The target was DUF3168 domain-containing protein.

Target sequence: MLTLADVKDWLKGFQVGEHFYCGKIDSKPEKTIGVYQRKPSGQPRVALGGLENTSYEVKQISVLVHWNQYSSQTEEAAASLYEKIRSAGEEGLTIRDTRVFFIRMEVPEPVDVGTDEGGIYERVIWFDVIYERSE

Starting binder sequence: QNLFHFIDEINEQLVIIYGGEVYKVPVDVNKEITAYDIIDKIKAVFKDEDFSQDVEIDGEVFHVSN

Backbone model:
Amino acid sequence: MLTLADVKDWLKGFQVGEHFYCGKIDSKPEKTIGVYQRKPSGQPRVALGGLENTSYEVKQISVLVHWNQYSSQTEEAAASLYEKIRSAGEEGLTIRDTRVFFIRMEVPEPVDVGTDEGGIYERVIWFDVIYERSE
Amino acid sequence: QNLFHFIDEINEQLVIIYGGEVYKVPVDVNKEITAYDIIDKIKAVFKDEDFSQDVEIDGEVFHVSN
Repeated sequence: MLTLADVKDWLKGFQVGEHFYCGKIDSKPEKTIGVYQRKPSGQPRVALGGLENTSYEVKQISVLVHWNQYSSQTEEAAASLYEKIRSAGEEGLTIRDTRVFFIRMEVPEPVDVGTDEGGIYERVIWFDVIYERSE
Repeated sequence: QNLFHFIDEINEQLVIIYGGEVYKVPVDVNKEITAYDIIDKIKAVFKDEDFSQDVEIDGEVFHVSN
């Protein structure tokens, strides 16, 4: 089963950001990347007769790009991460020990969500990981 | 064996996953894409094979074969 921690560790390899988390975090320094699940996993994507023969799952991911006080630098960093995710997801890949068939970007570009209370700009990247269920 | 498919609007393609393989077919995302357009593209991908699958499109099931 693909976990948020597996996705987080995979994202580290793109070298965009300095701090990475999933789950609870007490504070976010600059250049922090957060990984969240958008909805409960489990809109089943089932063709008739397919559940017993081939299994795939979809994990819906939200990536928070929490960058710095400069809007343009935040946009550039988020766009860099977005393109690396999209490009890697066009080919088949492995995240940890999970075969990923495809990554579907759910937005055409990172979404500007303004700043936090400390004036740090943030952008959000939404994508779905379509992967093979182990077993 | 099941077939999974979706429109990847960002990359302007139909993505088909079948038999552990991924197939990508260009589509024009600026035009209406009907269930029959999707069926025709699936048939074209598997034209040289024995292919028979039930395919769900927009909640309806179509039997697609060569």

All the structures and binding outcomes described here came from computer models, and none was measured.

## Position 10

The first mutation, I10V, shortened a binder loop residue that lay against the target's Met105 and Pro108. The variant was predicted to bind more tightly and became the working design. Val10 kept Met105 but lost Pro108, while the binder's Asn2 picked up the target's Asn53. The smaller branched side chain may have fitted more comfortably, though the contacts alone did not explain the gain.

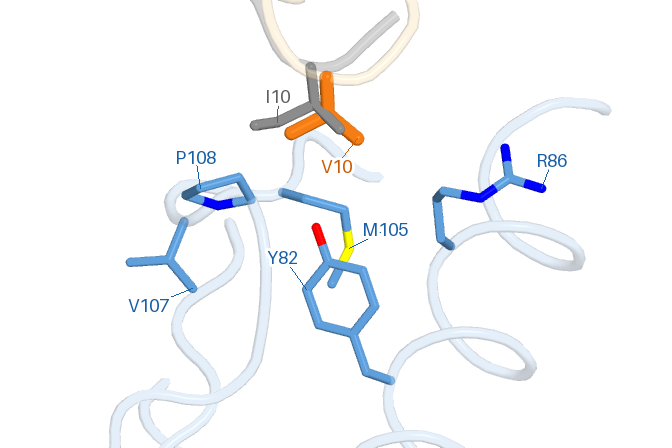
I10V near the target's Met105 and Pro108, with the old side chain gray, the new one orange and target residues blue. Throughout, dashed lines are the polar contacts of just the one model drawn; the text counts only contacts that most of the models share.

## Positions 4, 7 and 22

F4D, I7V and V22I came together. In the binder's first strand, Phe4 sat against the target's Tyr56, Val58 and Ile130, and the Ile7 backbone hydrogen-bonded to the target's Arg104. In its third strand, Val22 touched the target's Phe101.

The modelled interaction got far weaker, and the variant was dropped. It could not be placed reliably on the target. The likeliest cause was a charged aspartate in a hydrophobic patch, although no mutation was isolated.

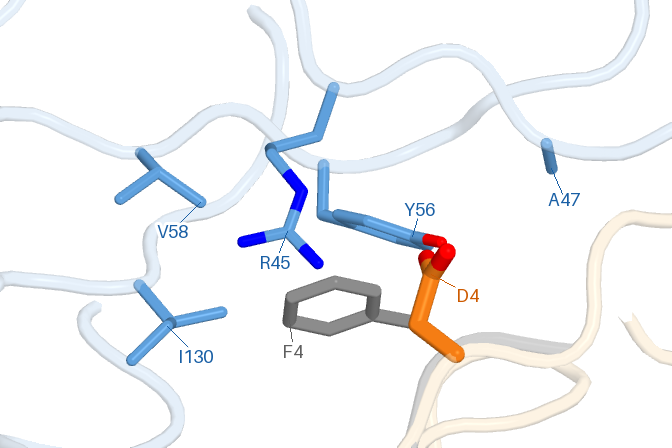
F4D, laid onto the earlier design's pose, with the target's Tyr56, Val58 and Ile130.

## Positions 13 and 54

Q13M and D54W changed the binder's second and fourth strands. Gln13 only grazed the target's Glu90 and Phe102, and Asp54 had no lasting contact.

The pair was predicted to impair binding and was not kept. Met13 reached the target's Phe102 and Trp54 its Leu48, but the binder's Asn11 lost its hydrogen bond to Glu90. The added hydrophobic contact may not have repaid that polar loss.

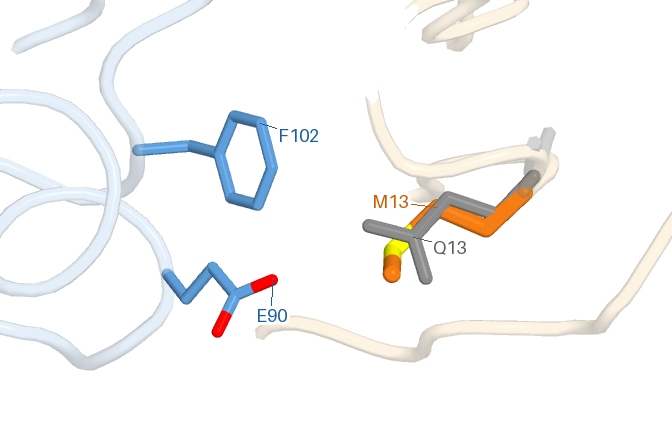
Q13M beside the target's Glu90 and Phe102.

## Positions 2, 4 and 11

Next came N2Q, F4I and N11R. The binder's Asn2 touched the target's Asn53 and Thr54, hydrogen-bonding to the Asn53 backbone. Phe4 occupied its hydrophobic patch, and the loop residue Asn11 hydrogen-bonded to Arg86 and Glu90 on a target helix.

This variant was expected to be a much weaker binder and was discarded. No trustworthy pose emerged. Isoleucine may have failed to fill the ring's place, or the new arginine may have repelled the target's Arg86.

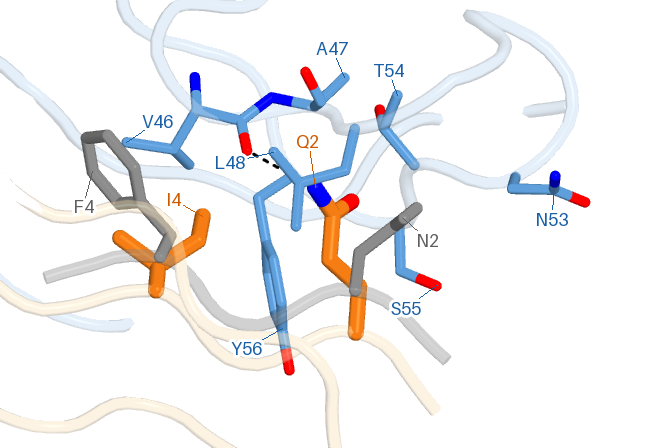
N2Q and F4I near the target's Asn53, Thr54 and Tyr56.

## Position 11

N11Q lengthened the binder amide that bridged the target's Arg86 and Glu90. Predicted binding was about the same, so the working design stood. Gln11 held only Arg86, while the binder's Val10 gained the target's Val107 and Pro108. Extra packing plausibly offset the lost hydrogen bond.

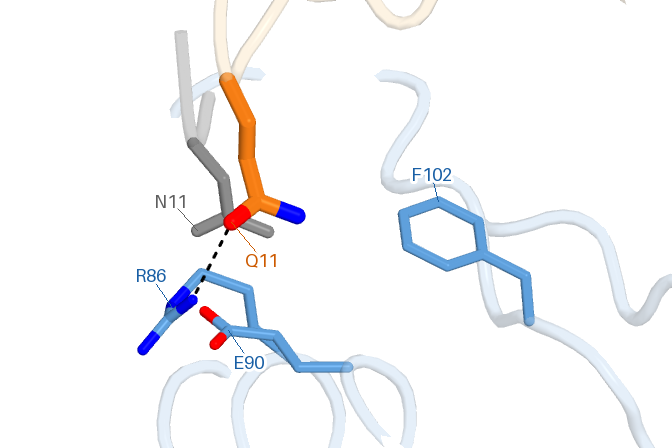
N11Q with the target's Arg86 and Glu90.

## Positions 3 and 11

N11Q, at the same bridging amide, was then paired with L3I in the binder's first strand, where Leu3 brushed the target's Ala47. The modelled interaction hardly changed, and neither mutation was adopted. Ile3 merely skimmed the target's Gly49 and Gly50, Gln11 again held Arg86, and Val10 reached Pro108. With so little contact, the shape of residue 3 apparently mattered little.

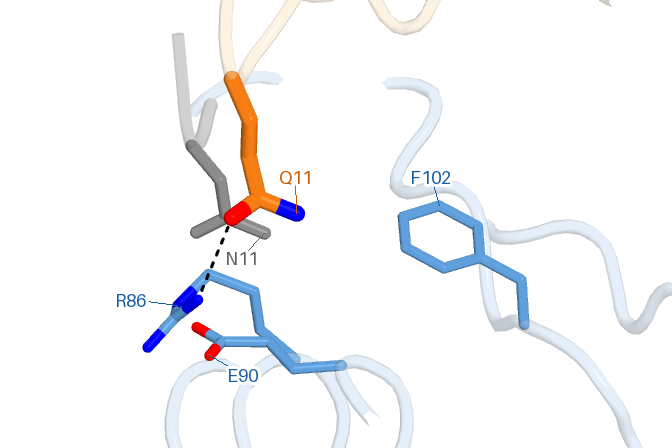
N11Q beside the target's Arg86, Glu90 and Phe102.

## Position 13

Q13R put a positive charge where the binder's glutamine lightly touched the target's Glu90 and Phe102. The variant was predicted to bind far more weakly and was set aside.

The binder's Arg13 and Lys24 both formed salt bridges with Glu90, yet its Asn11 lost the hydrogen bonds to Arg86 and Glu90. Exposed salt bridges often earn little against water, and these seemed to come at the expense of a more useful arrangement.

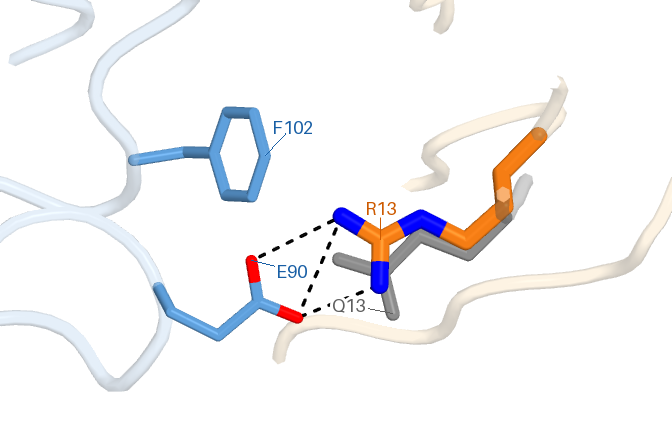
Q13R next to the target's Glu90 and Phe102.

## Positions 2 and 13

N2H and Q13M replaced the binder's Asn2, which met the target's Asn53 and Thr54, and Gln13, at the fringe of Glu90 and Phe102. Together they were predicted to impair binding, and the working design remained.

His2 rested on the target's Ala47 instead, giving up the hydrogen bond to Asn53. Met13 found no stable partner, and the binder's Asn11 again let go of Glu90. Either polar loss could have contributed.

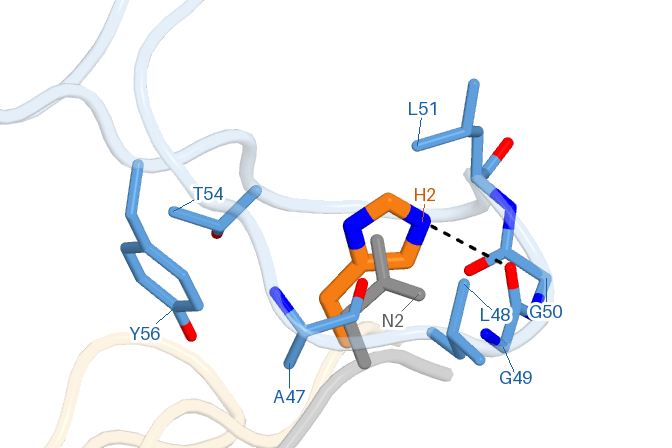
N2H near the target's Ala47 and Thr54.

## Positions 5 and 19

H5A and G19D altered a first-strand residue and a loop residue of the binder, neither in steady contact with the target. The modelled interaction got stronger, and both mutations entered the working design.

The binder's Ala5 and Leu3 now paired backbone to backbone with the target's Ala47 and Gly49, and Asp19 made a backbone hydrogen bond with the target's Tyr56. The binder's Gln53 bonded to the Gly50 backbone and its Val55 met Ala47, while Asn2 released Asn53. Removing histidine's bulk may have let the strands close up, but Asp19 could have shared the credit.

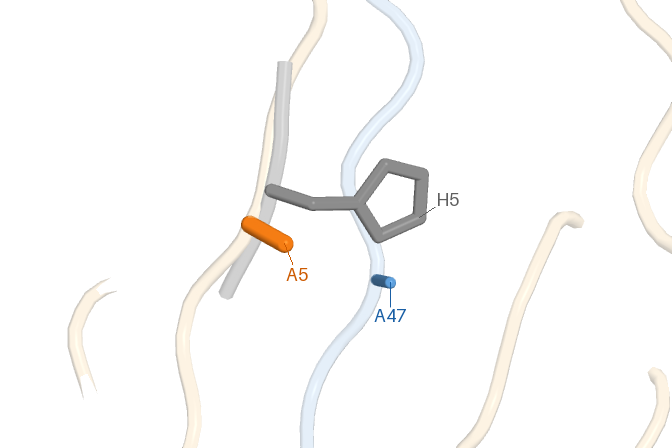
H5A beside the target's Ala47.

## Positions 2, 11 and 55

N2Q, N11Q and V55I each lengthened a binder side chain. Asn2 by now touched and hydrogen-bonded to the target's Ser55 and Tyr56, Asn11 bridged Arg86 and Glu90, and Val55, in the fourth strand, lay on Ala47.

The variant was expected to be a stronger binder, and all three were carried forward. Gln2 kept only the backbone bond to Tyr56, Gln11 both bonded to and leaned on Arg86, and Ile55 stayed on Ala47. The binder's Val10 gained the target's Val107 and Pro108, and its Asp8 no longer sat near the like-charged Glu90. Better packing and less repulsion were plausible reasons. Since N11Q alone had been neutral earlier, the other mutations or the new background probably mattered.

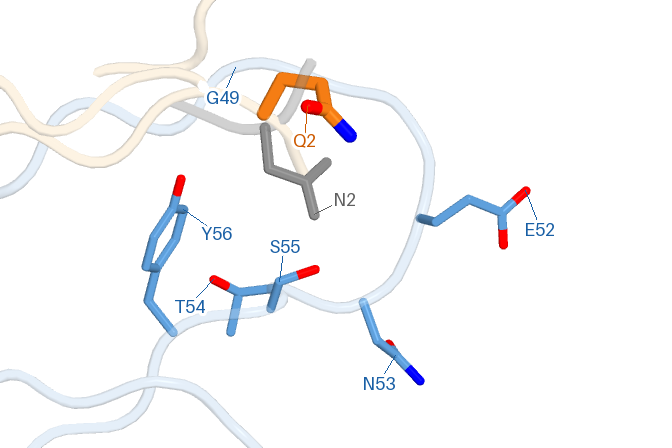
N2Q with the target's Ser55 and Tyr56.

## Position 57

I57V trimmed a residue of the binder's fourth strand that rested on the target's Ala47. Binding was predicted to stay much as it was, and isoleucine was retained. Valine still reached Ala47, suggesting that the extra carbon did little.

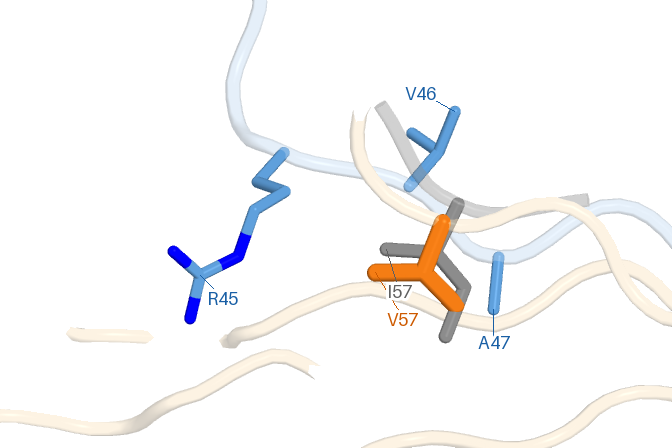
I57V near the target's Ala47.

## Positions 3 and 10

L3F and V10I enlarged two binder residues. Leu3 touched the target's Ala47 and paired with the Gly49 backbone, while Val10 covered Met105, Val107 and Pro108.

The variant was predicted to bind more weakly and was rejected. Those contacts all survived, and Phe3 added packing on Gly49, so the contacts offered no explanation. The result agreed with the earlier preference for valine at position 10, though Phe3 might also have been responsible.

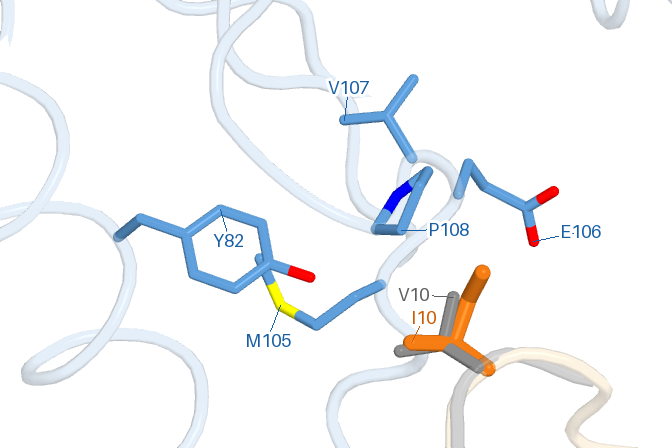
V10I with the target's Met105, Val107 and Pro108.

## Positions 5 and 19 again

A5Y and D19F introduced aromatic rings into the binder. Ala5 was paired with the backbone of the target's Ala47, and Asp19 by then only brushed Tyr56.

The mutations were predicted to impair binding severely and were left behind. The model found no dependable binding mode. Tyrosine may have obstructed strand pairing, as histidine seemed to, but Phe19 could not be excluded.

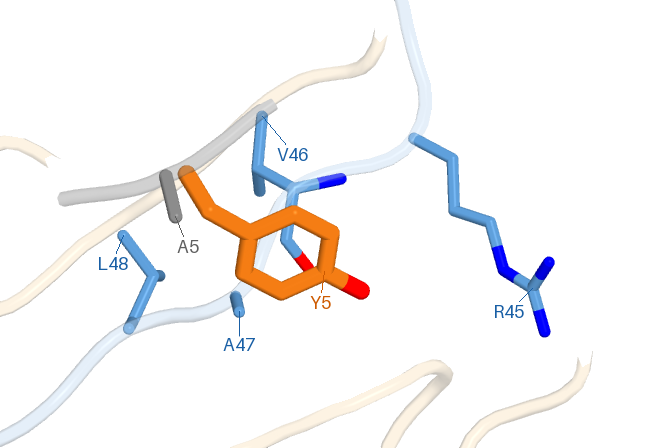
A5Y, laid onto the earlier design's pose, beside the target's Ala47 and Leu48.

## Position 13 again

Q13M was tried alone, on a binder glutamine that now just skimmed the target's Phe102. The modelled interaction weakened, so Gln13 stayed. Methionine settled against Phe102, but the binder's Gln11 lost hold of Arg86. Every substitution at position 13 had coincided with a lost hydrogen bond at position 11, suggesting that Gln13 helped by accommodating its neighbour.

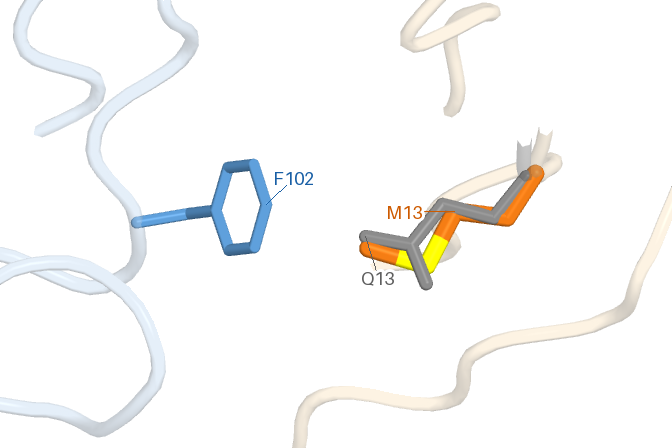
Q13M beside the target's Phe102.

## Position 55

I55E placed a charge where the binder's isoleucine covered the target's Ala47. The variant was expected to be a weaker binder and went no further.

Glu55 touched the target's Val46 instead, as did the binder's Ile38, while Phe4 lost that contact. The binder's Leu3 and Ala5 also lost their backbone pairing with Gly49 and Ala47. A hydrophobic residue at position 55 probably helped hold the target's strand in place.

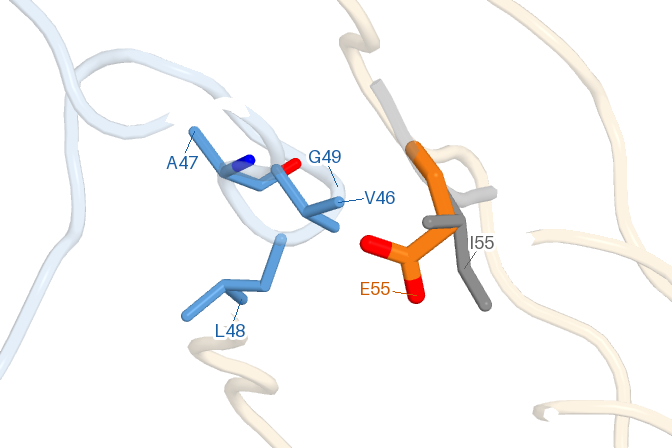
I55E near the target's Val46 and Ala47.

## Positions 15 and 24

V15N and K24S changed residues in the binder's second and third strands that both lay on the target's Phe102. Lys24 also hydrogen-bonded to the backbone of the target's Glu90.

Predicted binding weakened, and the working design was unchanged. Asn15 still met Phe102, but Ser24 scarcely did and lost the bond to Glu90. The binder's Ile17 and Val22 gained Phe102, and Gln2 bonded to the target's Thr54. However, Asp8 left Phe102, Val10 left Val107, and Gln11 lost its bond to Arg86. Small polar side chains probably made a poorer cover for the ring.

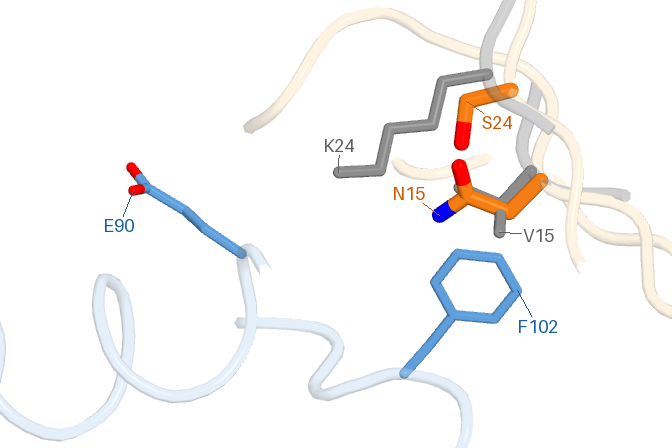
K24S and V15N with the target's Glu90 and Phe102.

## Positions 10 and 19

V10T and D19S put hydroxyl groups into two binder loops. Val10 lay on the target's Met105, Val107 and Pro108, and Asp19 grazed Tyr56.

The variant was predicted to bind more weakly and was not retained. Ser19 remained peripheral, Thr10 lost Met105, and the binder's Gln11 came away from Arg86. Threonine has valine's shape, so its polarity was a reasonable suspect, although its effect was not separated from that of D19S.

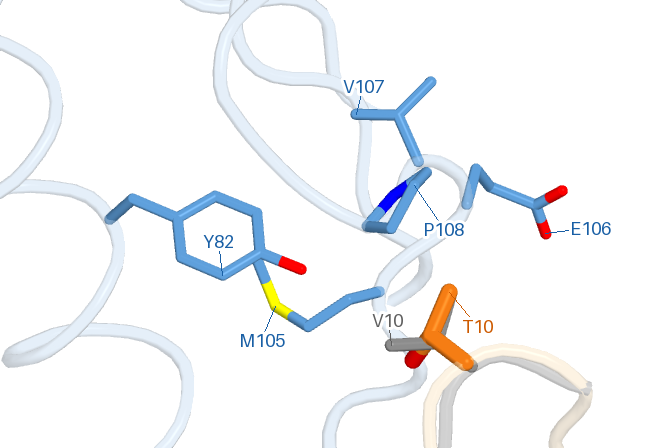
V10T near the target's Met105, Val107 and Pro108.

## Positions 1, 4 and 17

Q1Y, F4Q and I17M were combined. The binder's terminal Gln1 brushed the target's Gly49 and Gly50. Phe4 contacted Val46, Leu48, Tyr56, Val58 and Ile130, and Ile17, in the second strand, contacted Tyr56, Phe101 and Ile130.

The modelled interaction got much weaker, and the variant was discarded. Tyr1 lay on Leu48 and Gly49 and Met17 kept its partners, but Gln4 retained only Leu48 and Tyr56. The binder's Gln2 also lost its bond to Tyr56, and Gln11 left Arg86. Losing the ring was the likeliest cause, since every variant without Phe4 fared far worse, though each carried other mutations.

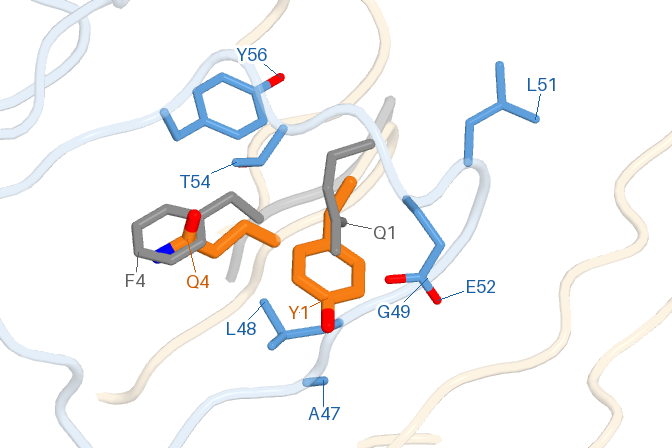
F4Q and Q1Y with the target's Leu48, Gly49 and Tyr56.

## The design and its target

The best design carried N2Q, H5A, I10V, N11Q, G19D and V55I. It was predicted to bind far more tightly than the start, with a confidently modelled interface.

Final binder sequence: QQLFAFIDEVQEQLVIIYDGEVYKVPVDVNKEITAYDIIDKIKAVFKDEDFSQDIEIDGEVFHVSN

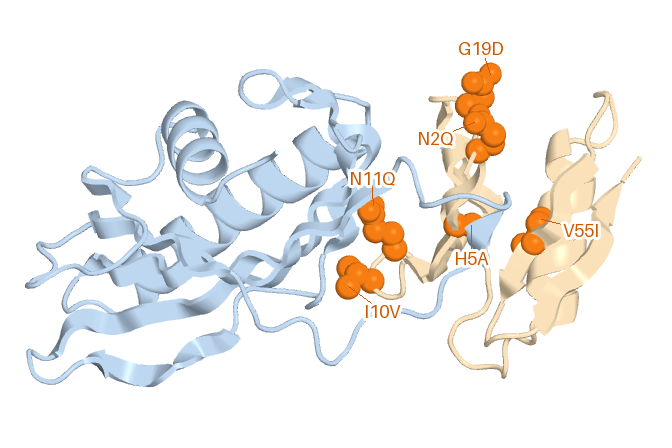
The whole final complex, with the target pale blue, the binder pale orange and side chains that differ from the start as orange spheres.

The predictions favored a binder whose first strand paired with the target's Ala47 and Gly49, with a small residue at position 5 and hydrophobic residues at 55 and 57 over Ala47. They favored phenylalanine at position 4, in the patch around the target's Tyr56, Val58 and Ile130. The binder's Phe6, Val15, Ile17 and Val22 covered the adjoining surface around Phe101 and Phe102, with Lys24 reaching the Glu90 backbone. The binder's Asp58 formed a salt bridge with the target's Arg45, though it was never varied.

Against the target's Met105, Val107 and Pro108, the models preferred a compact valine at binder position 10. Near its Arg86, they favored an amide at position 11, with glutamine left at 13. They argued against charge at 55, methionine or arginine at 13 and, less directly, bulk at 5, polarity at 10 or 15, and replacing Phe4. New contacts tended not to pay when they came at the cost of the strand pairing or the hydrogen bonds at position 11.